Interviewer: How does the starting design sit on its target, a Rieske-like [2Fe-2S] domain-containing protein from Paenibacillus?

The target is: MGVIKGRMKEQQVPVNVSEVIKAKAYPVGDERDFYSLIGRMVTLQNREIGVFRTSDGGLFALDNVRINPEGIRLTEGIVSGHTVYDPSDDWKVDLETGDVTREASNITKVPAYRVHIMKSKLYIVLA

The starting 64-residue minibinder is: SERELVLEAKRQIAEALRRVYLDVEASIREEDGRLVMRVLAQNKDDDGDEGEEFTFRFPPDDEQ

Backbone model:
């Protein structure tokens, strides 16, 4: 009879890649409560994060910043396709990448966060 | 084949994580010409429903 069974308790993940990266993921509510075309703010770890659902059902999370310091936050903007923008201002933000388009802007990117849905819960990944 | 190896790795990784975590969901997509697997794993015996994301990259085709 073998005596090696204690060794298998270490839940070893096979590694055949150059690296494995871990990050914390936080539930922020039922994904069905994030309605299409309406930006919603959630707070995680002292960060204000805007969550956006597009008309094709995609969900995206970005820092809820103001591109124009005197303007609105991203969650107050209009979602169209995979962008959010303010019609009374000159910025557009790509919801997947956080890339900012603005003619005279020092801000070119907003931090974007990966999201997951598991059992109807929306998770946001924090680095 | 190398594709078969990646698919087998995905199965083994998901199976191993399900032994430790309450639930997992895995996906693979191509990013910058490489296959990237992401696994969302829900913590066991935790009343907070928190989890972890694991990222695995498979760079078999242009290692020099």
């Amino acid at each position: 009879m073998g005596v090696i069974k204690g060794r298998m308790k270490e839940q070893q993940v096979p590694v055949n890649v150059s690296e494995v990266i871990k990050a914390k993921a936080y539930p922020v509510g039922d994904e069905r409560d994030f309605y299409s075309l309406i930006g919603r703010m959630v707070t995680l770890q002292n960060r204000e994060i805007g969550v956006f659902r597009t008309s094709d059902g995609g969900l995206f999370a970005l820092d809820n910043v103001r591109i124009n310091p005197e303007g609105i936050r991203l969650t107050e903007g209009i979602v169209s396709g995979h962008t959010v923008y303010d019609p009374s201002d000159d910025w557009k933000v790509d919801l997947e990448t956080g890339d900012v388009t603005r003619e005279a802007s020092n801000i070119t990117k907003v931090p974007a966060y990966r999201v997951h849905i598991m059992k109807s819960k929306l998770y946001i990944v924090l680095a | 084949s190398e594709r078969e190896l990646v698919l087998e790795a995905k199965r083994q990784i998901a199976e191993a994580l399900r032994r430790v975590y309450l639930d997992v969901e895995a996906s693979i997509r191509e990013e910058d010409g490489r296959l990237v697997m992401r696994v969302l794993a829900q913590n066991k015996d935790d009343d907070g429903d928190e989890g972890e994301e694991f990222t695995f990259r498979f760079p078999p085709d242009d290692e020099q």

Designer: The binder's third strand pairs backbone to backbone with target Ile21, Ala23 and Ala25. Its other strands cover target Met118 and Tyr123, and its acidic residues meet several target lysines. All structures and outcomes here are computed, not measured.

Interviewer: Round one puts lysine in place of the binder's Glu25, which rests on target Met118, and aspartate in place of its Gly51, which pairs with target Ala25. Should these edits be avoided?

Designer: Yes, predicted binding drops sharply, with no reliable pose to explain why. The starting design remains the reference, the best so far, on which the next edits are made.

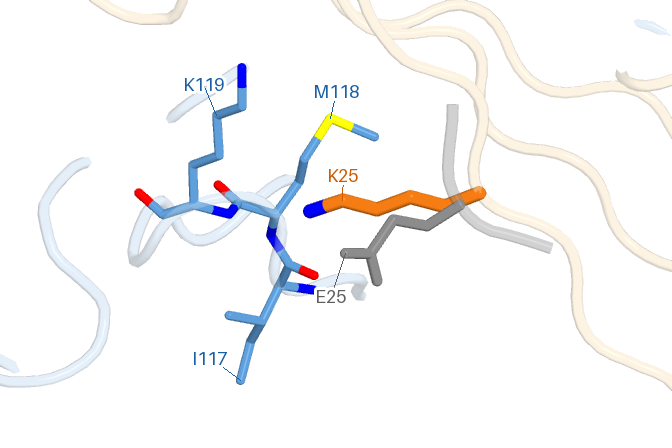
Lysine in place of Glu25, overlaid on the earlier pose near target Met118 and Lys119, with the old side chain gray, the new orange and target residues blue. Only one of the repeated predictions is pictured each time, with dashes for its possible hydrogen bonds; the text counts only contacts that most of the models share.

Interviewer: Round two puts methionine in place of Ala9, which lacks steady contact, and aspartate in place of both Glu50 and Glu53. Glu50 touches target Tyr26; Glu53 engages target Ala23, Arg114, His116 and Val125. Assess whether this damages binding.

Designer: It does; predicted binding suffers badly. The binder has no dependable placement, and no single edit can be blamed.

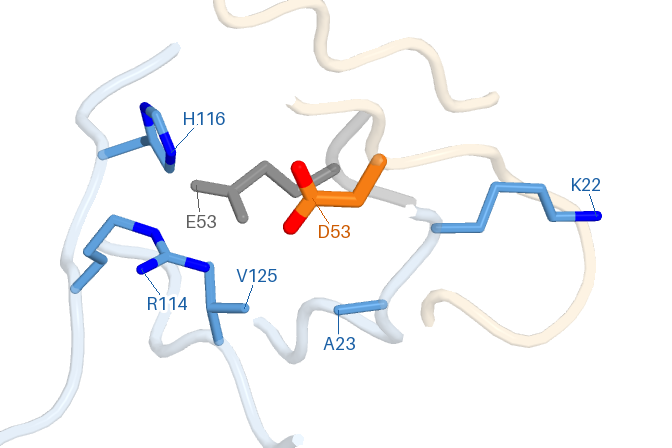
Aspartate in place of Glu53, overlaid on the earlier pose near target Arg114 and His116.

Interviewer: Round three puts glutamine in place of both Arg38, against target Arg114, and Phe54, against target Lys22. Real talk, is that bad news?

Designer: Yes, modelled binding suffers greatly, and the pose is uncertain. Losing the aromatic ring may outweigh any relief from removing an arginine beside another.

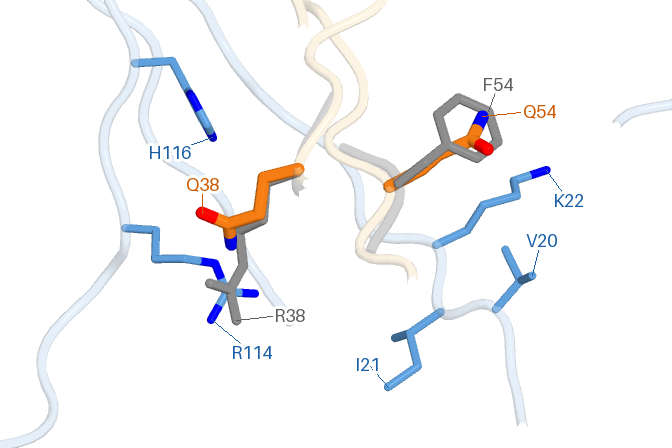
Glutamine in place of Arg38 and Phe54, overlaid on the earlier pose near target Arg114 and Lys22.

Interviewer: Round four puts valine in place of Gln42, which lies on target Met118, and leucine in place of Pro59, a loop residue grazing target Val17 and Ser18. What's the binding outcome?

Designer: A predicted improvement, so both edits enter the reference. Val42 covers target Met118 and Tyr123, a patch suited to nonpolar side chains. Leu59 touches target Asn16 and Ser18 and forms a backbone hydrogen bond with the former. Unlike proline, leucine has a backbone NH, which may help extend the strand pairing. The binder's helix gains contacts too, though neither edit can take sole credit.

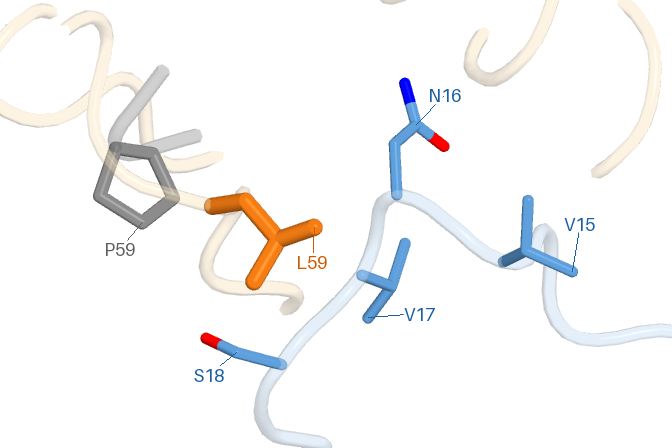
Leucine in place of Pro59, beside target Asn16 and Ser18.

Interviewer: Round five puts leucine in place of Glu2, which has no steady partner, lysine in place of Val42, on target Met118 and Tyr123, and proline in place of Leu59, paired with target Asn16. Could you tell me whether that is likely to hurt?

Designer: Yes, it is predicted to hurt badly, leaving no trustworthy pose. Plausibly, charge suits that patch poorly and proline undoes the added pairing.

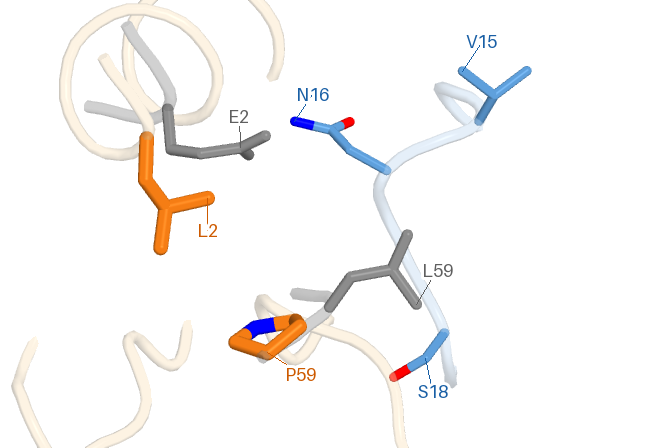
Proline in place of Leu59 and leucine in place of Glu2, overlaid on the earlier pose with target Asn16 and Ser18.

Interviewer: Round six puts glycine in place of Ala9, now on target Pro14, alanine in place of Arg29, grazing target Glu96, and arginine in place of Val42, on target Met118 and Tyr123. Is this predicted to improve on the reference?

Designer: No, a step backward. Gly9 and Ala29 hold no contacts, and Arg42 gives up the packing and sits near target Lys119 and Lys121. Repulsion there would also fit the lysine result.

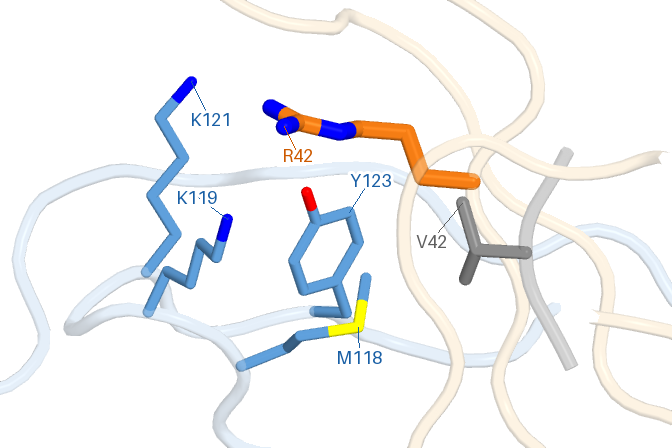
Arginine in place of Val42, near target Met118, Lys119, Lys121 and Tyr123.

Interviewer: Round seven puts isoleucine in place of Val20, on target Ile4 and Lys5, phenylalanine in place of Tyr21, hydrogen-bonded to target Gly6, and tyrosine in place of Gly51, paired with target Ala25. Should this combination be avoided?

Designer: Yes, predicted binding drops. Tyr51 keeps the pairing and adds packing on target Ala25, Pro27 and Tyr123. However, Ile20 retains only target Lys5, Phe21 lacks the hydrogen-bonding hydroxyl, and binder Asp49 loses its salt bridge to target Lys121. Those losses may outweigh the gain.

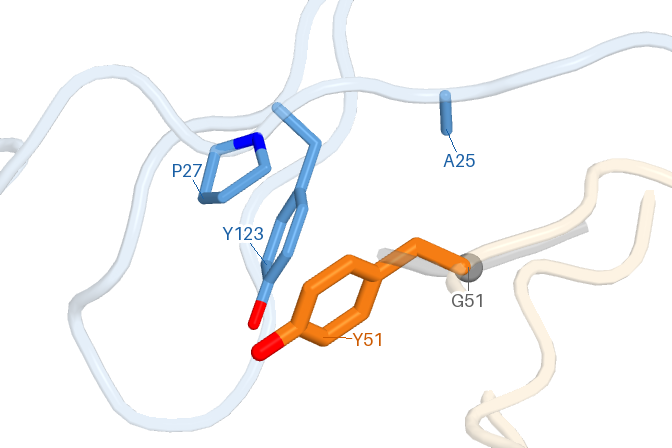
Tyrosine in place of Gly51, beside target Ala25, Pro27 and Tyr123.

Interviewer: Round eight edits the helix: methionine in place of Leu5 and alanine in place of Val6, both brushing target Asn16, and glycine in place of Ile13, on target Met8 and Pro14. Assess whether this damages binding.

Designer: It does; computed binding suffers. None of the new residues holds a contact, and binder Ala9 and Leu17 lose their packing too. Glycine removes a hydrophobic side chain and may also loosen the helix.

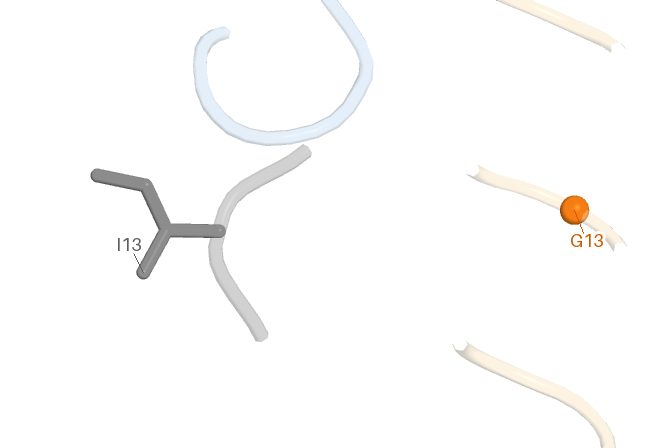
Glycine in place of Ile13, with the old binder overlaid on the new pose.

Interviewer: Round nine puts lysine in place of Val20, on target Ile4 and Lys5, and valine in place of Arg57, which pairs with target Ser18 and Glu19 and salt-bridges the latter. Is that bad news for binding?

Designer: Yes, predicted binding suffers. Lys20 loses contact, Val57 keeps the backbone bonds without the salt bridge, and the pose shifts. Both edits probably worsen the charge match.

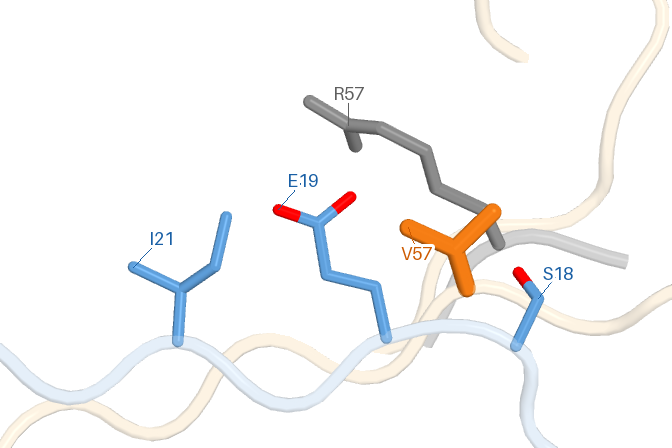
Valine in place of Arg57, beside target Ser18 and Glu19.

Interviewer: Round ten puts methionine in place of Val20, on target Ile4 and Lys5, and tyrosine in place of Phe58, on target Asn16 and Val17. What's the outcome?

Designer: A reduction in predicted binding. Tyr58 additionally reaches target Pro14, while Met20 keeps only target Ile4. The cost may lie elsewhere, as binder Tyr21 loses its hydrogen bond and Asp49 its salt bridge.

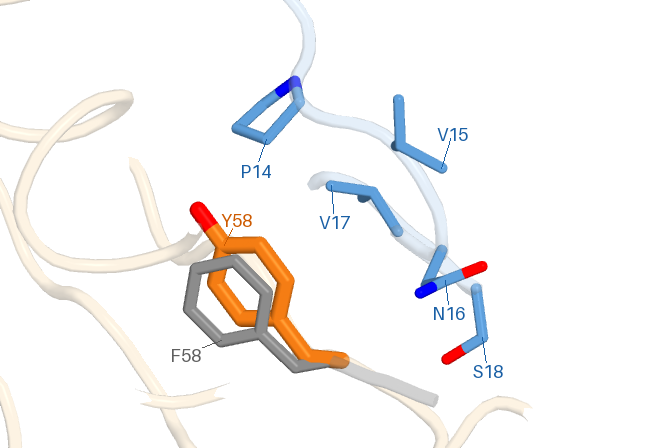
Tyrosine in place of Phe58, beside target Pro14, Asn16 and Val17.

Interviewer: Round eleven puts aspartate in place of Glu25, on target Met118, and proline in place of Leu59, paired with target Asn16. Could you let me know whether that is likely to hurt?

Designer: Yes, it is expected to. The shorter Asp25 scarcely reaches target Met118, Pro59 has no steady contact, and the pose shifts, shedding helix contacts. This again suggests that the backbone pairing at binder position 59 matters.

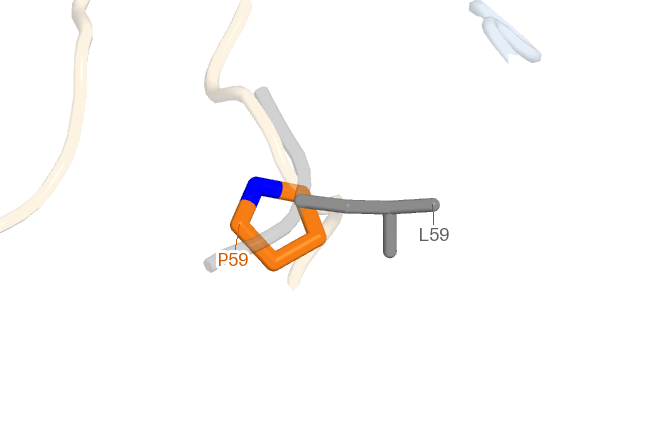
Proline in place of Leu59, with the old binder overlaid on the new pose.

Interviewer: Round twelve puts tyrosine in place of Arg38, against target Arg114, alanine in place of Asp49, salt-bridged to target Lys121, and leucine in place of Phe58, on target Asn16 and Val17. Is this predicted to beat the reference?

Designer: No, it is a step backward. Tyr38 still touches target Arg114, but Ala49 and Leu58 only skim the surface. The lost salt bridge and ring packing are plausible causes.

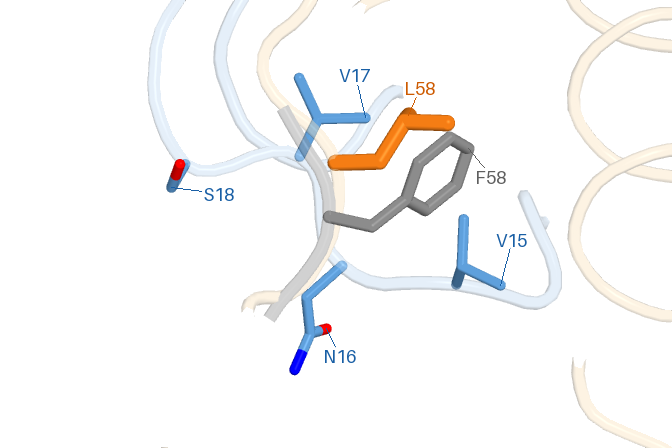
Leucine in place of Phe58, near target Val15, Asn16 and Val17.

Interviewer: Round thirteen puts lysine in place of Leu17, on target Met8, phenylalanine in place of Asp23, salt-bridged to target Lys119, and proline in place of Phe54, on target Lys22. Should these be avoided?

Designer: Yes, predicted binding drops steeply, and no convincing pose emerges. Proline could distort the pairing strand, while the other edits remove a hydrophobic contact and a charge pair.

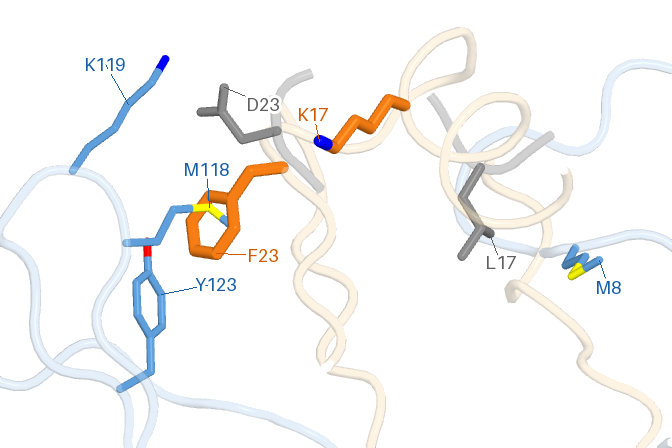
Phenylalanine in place of Asp23 and lysine in place of Leu17, overlaid on the earlier pose near target Lys119 and Met8.

Interviewer: Round fourteen puts aspartate in place of both Arg38, against target Arg114, and Glu53, which bonds to target Ala23, Arg114 and His116. Assess whether this damages binding.

Designer: It doesn't; predicted binding is about the same, and the reference stays. Both aspartates salt-bridge target Arg114, and Asp53 keeps its hydrogen bonds. Contacts lost by binder Leu17 and Tyr21 may offset the better charge match. So Asp53, also present in round two, is tolerated in this setting.

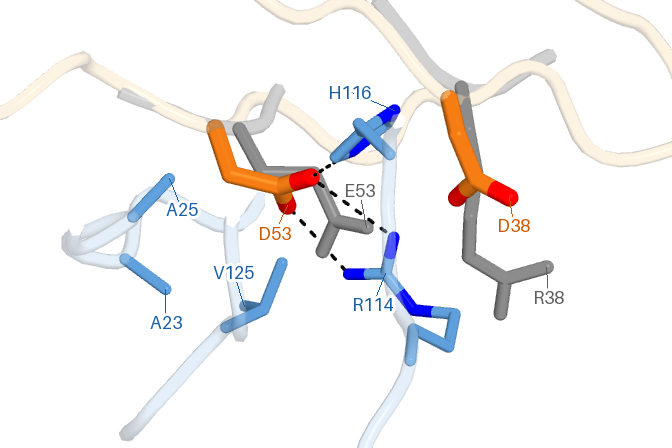
Aspartate in place of Arg38 and Glu53, beside target Arg114, His116 and Val125.

Interviewer: Round fifteen puts glutamate in place of Asn43, a loop residue grazing target Lys5, aspartate in place of Glu52, touching target Lys22 and salt-bridging Lys24, and tyrosine in place of Phe54, on target Lys22. Is that bad news?

Designer: No, good news: predicted binding rises, and all three join the reference. Glu43 salt-bridges target Arg7, and Asp52 bridges both target Lys22 and Lys24. Tyr54 keeps the ring packing and hydrogen-bonds to the backbone of target Arg7. Together they appear to complement this basic patch.

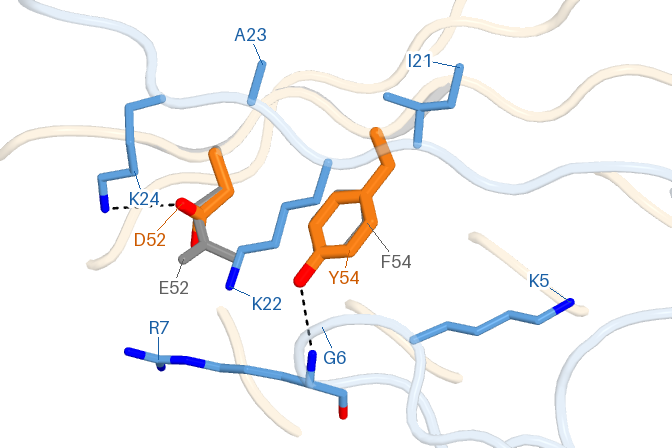
Aspartate in place of Glu52 and tyrosine in place of Phe54, beside target Arg7, Lys22 and Lys24.

Interviewer: Round sixteen puts arginine in place of Glu25, on target Met118, and isoleucine in place of Gly51, paired with target Ala25. What's the binding outcome?

Designer: A large predicted reduction. Both keep those contacts, Arg25 adds a hydrogen bond to target Ile117, and Ile51 reaches target Tyr123. Binder Leu40 loses that tyrosine and some polar links disappear, but the contacts don't readily explain so large a fall.

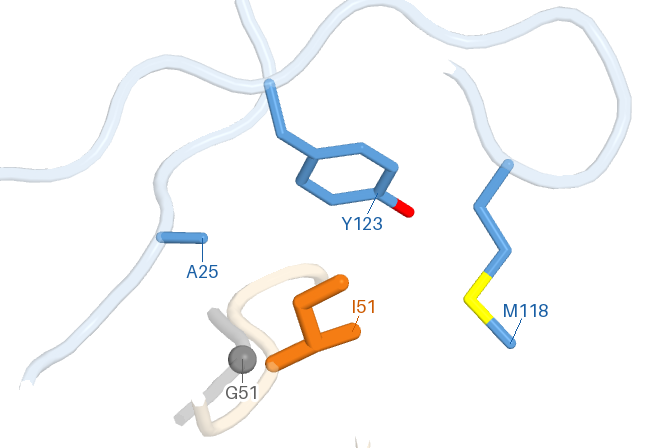
Isoleucine in place of Gly51, beside target Ala25 and Tyr123.

Interviewer: Round seventeen puts alanine in place of Glu43, glutamate in place of Asp52 and methionine in place of Arg57. The old residues salt-bridge, respectively, target Arg7, both Lys22 and Lys24, and Glu19. Could you say whether this is likely to hurt?

Designer: Yes, it is predicted to hurt greatly. Met57 keeps the backbone bonds, but of those salt bridges only the one to target Lys24 survives. Charge pairing probably adds much to the strand pairing.

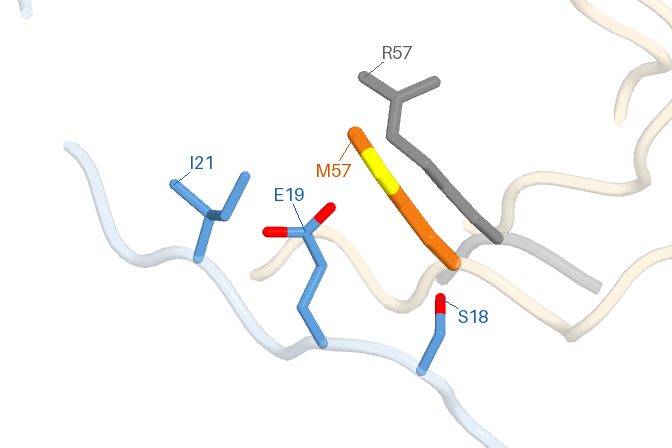
Methionine in place of Arg57, beside target Ser18 and Glu19.

Interviewer: Which design is best overall?

Designer: The one from round fifteen, carrying Val42, Glu43, Asp52, Tyr54 and Leu59. It is predicted to be far better than the start, with a confidently modelled interface.

Its sequence is: SERELVLEAKRQIAEALRRVYLDVEASIREEDGRLVMRVLAVEKDDDGDEGDEYTFRFLPDDEQ

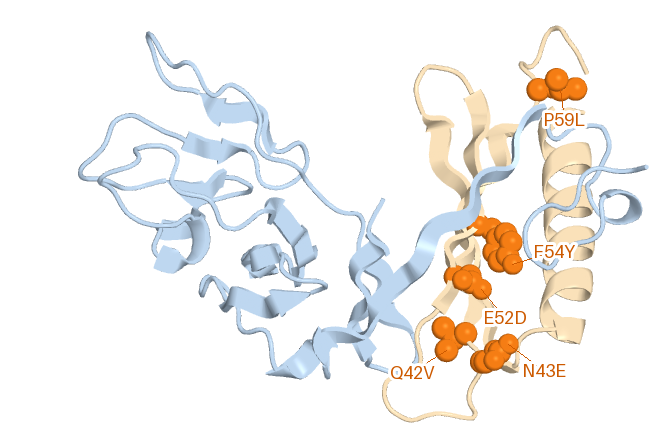
The final complex, with the target pale blue, the binder pale orange and side chains that differ from the start as orange spheres.

Interviewer: What does this target want from a binder?

Designer: The predictions favor backbone pairing from binder Gly51 through Leu59, along target Ala25 back to Asn16. They favor nonpolar packing around it: binder Leu40 and Val42 on target Met118 and Tyr123, binder Phe56 and Phe58 on target Val17, and the helix's Ala9, Ile13 and Leu17 over target Met8 and Pro14. They also favor acids at binder positions 43, 52 and 53, tyrosine at 54, and arginine at 57 facing target Glu19.

They disfavor positive charge at binder position 42, proline at 54 or 59, glycine on the helix's contact face, and replacing Val20, Glu25, Gly51 or Phe58. Since the edits all come in groups, each of these preferences is an inference.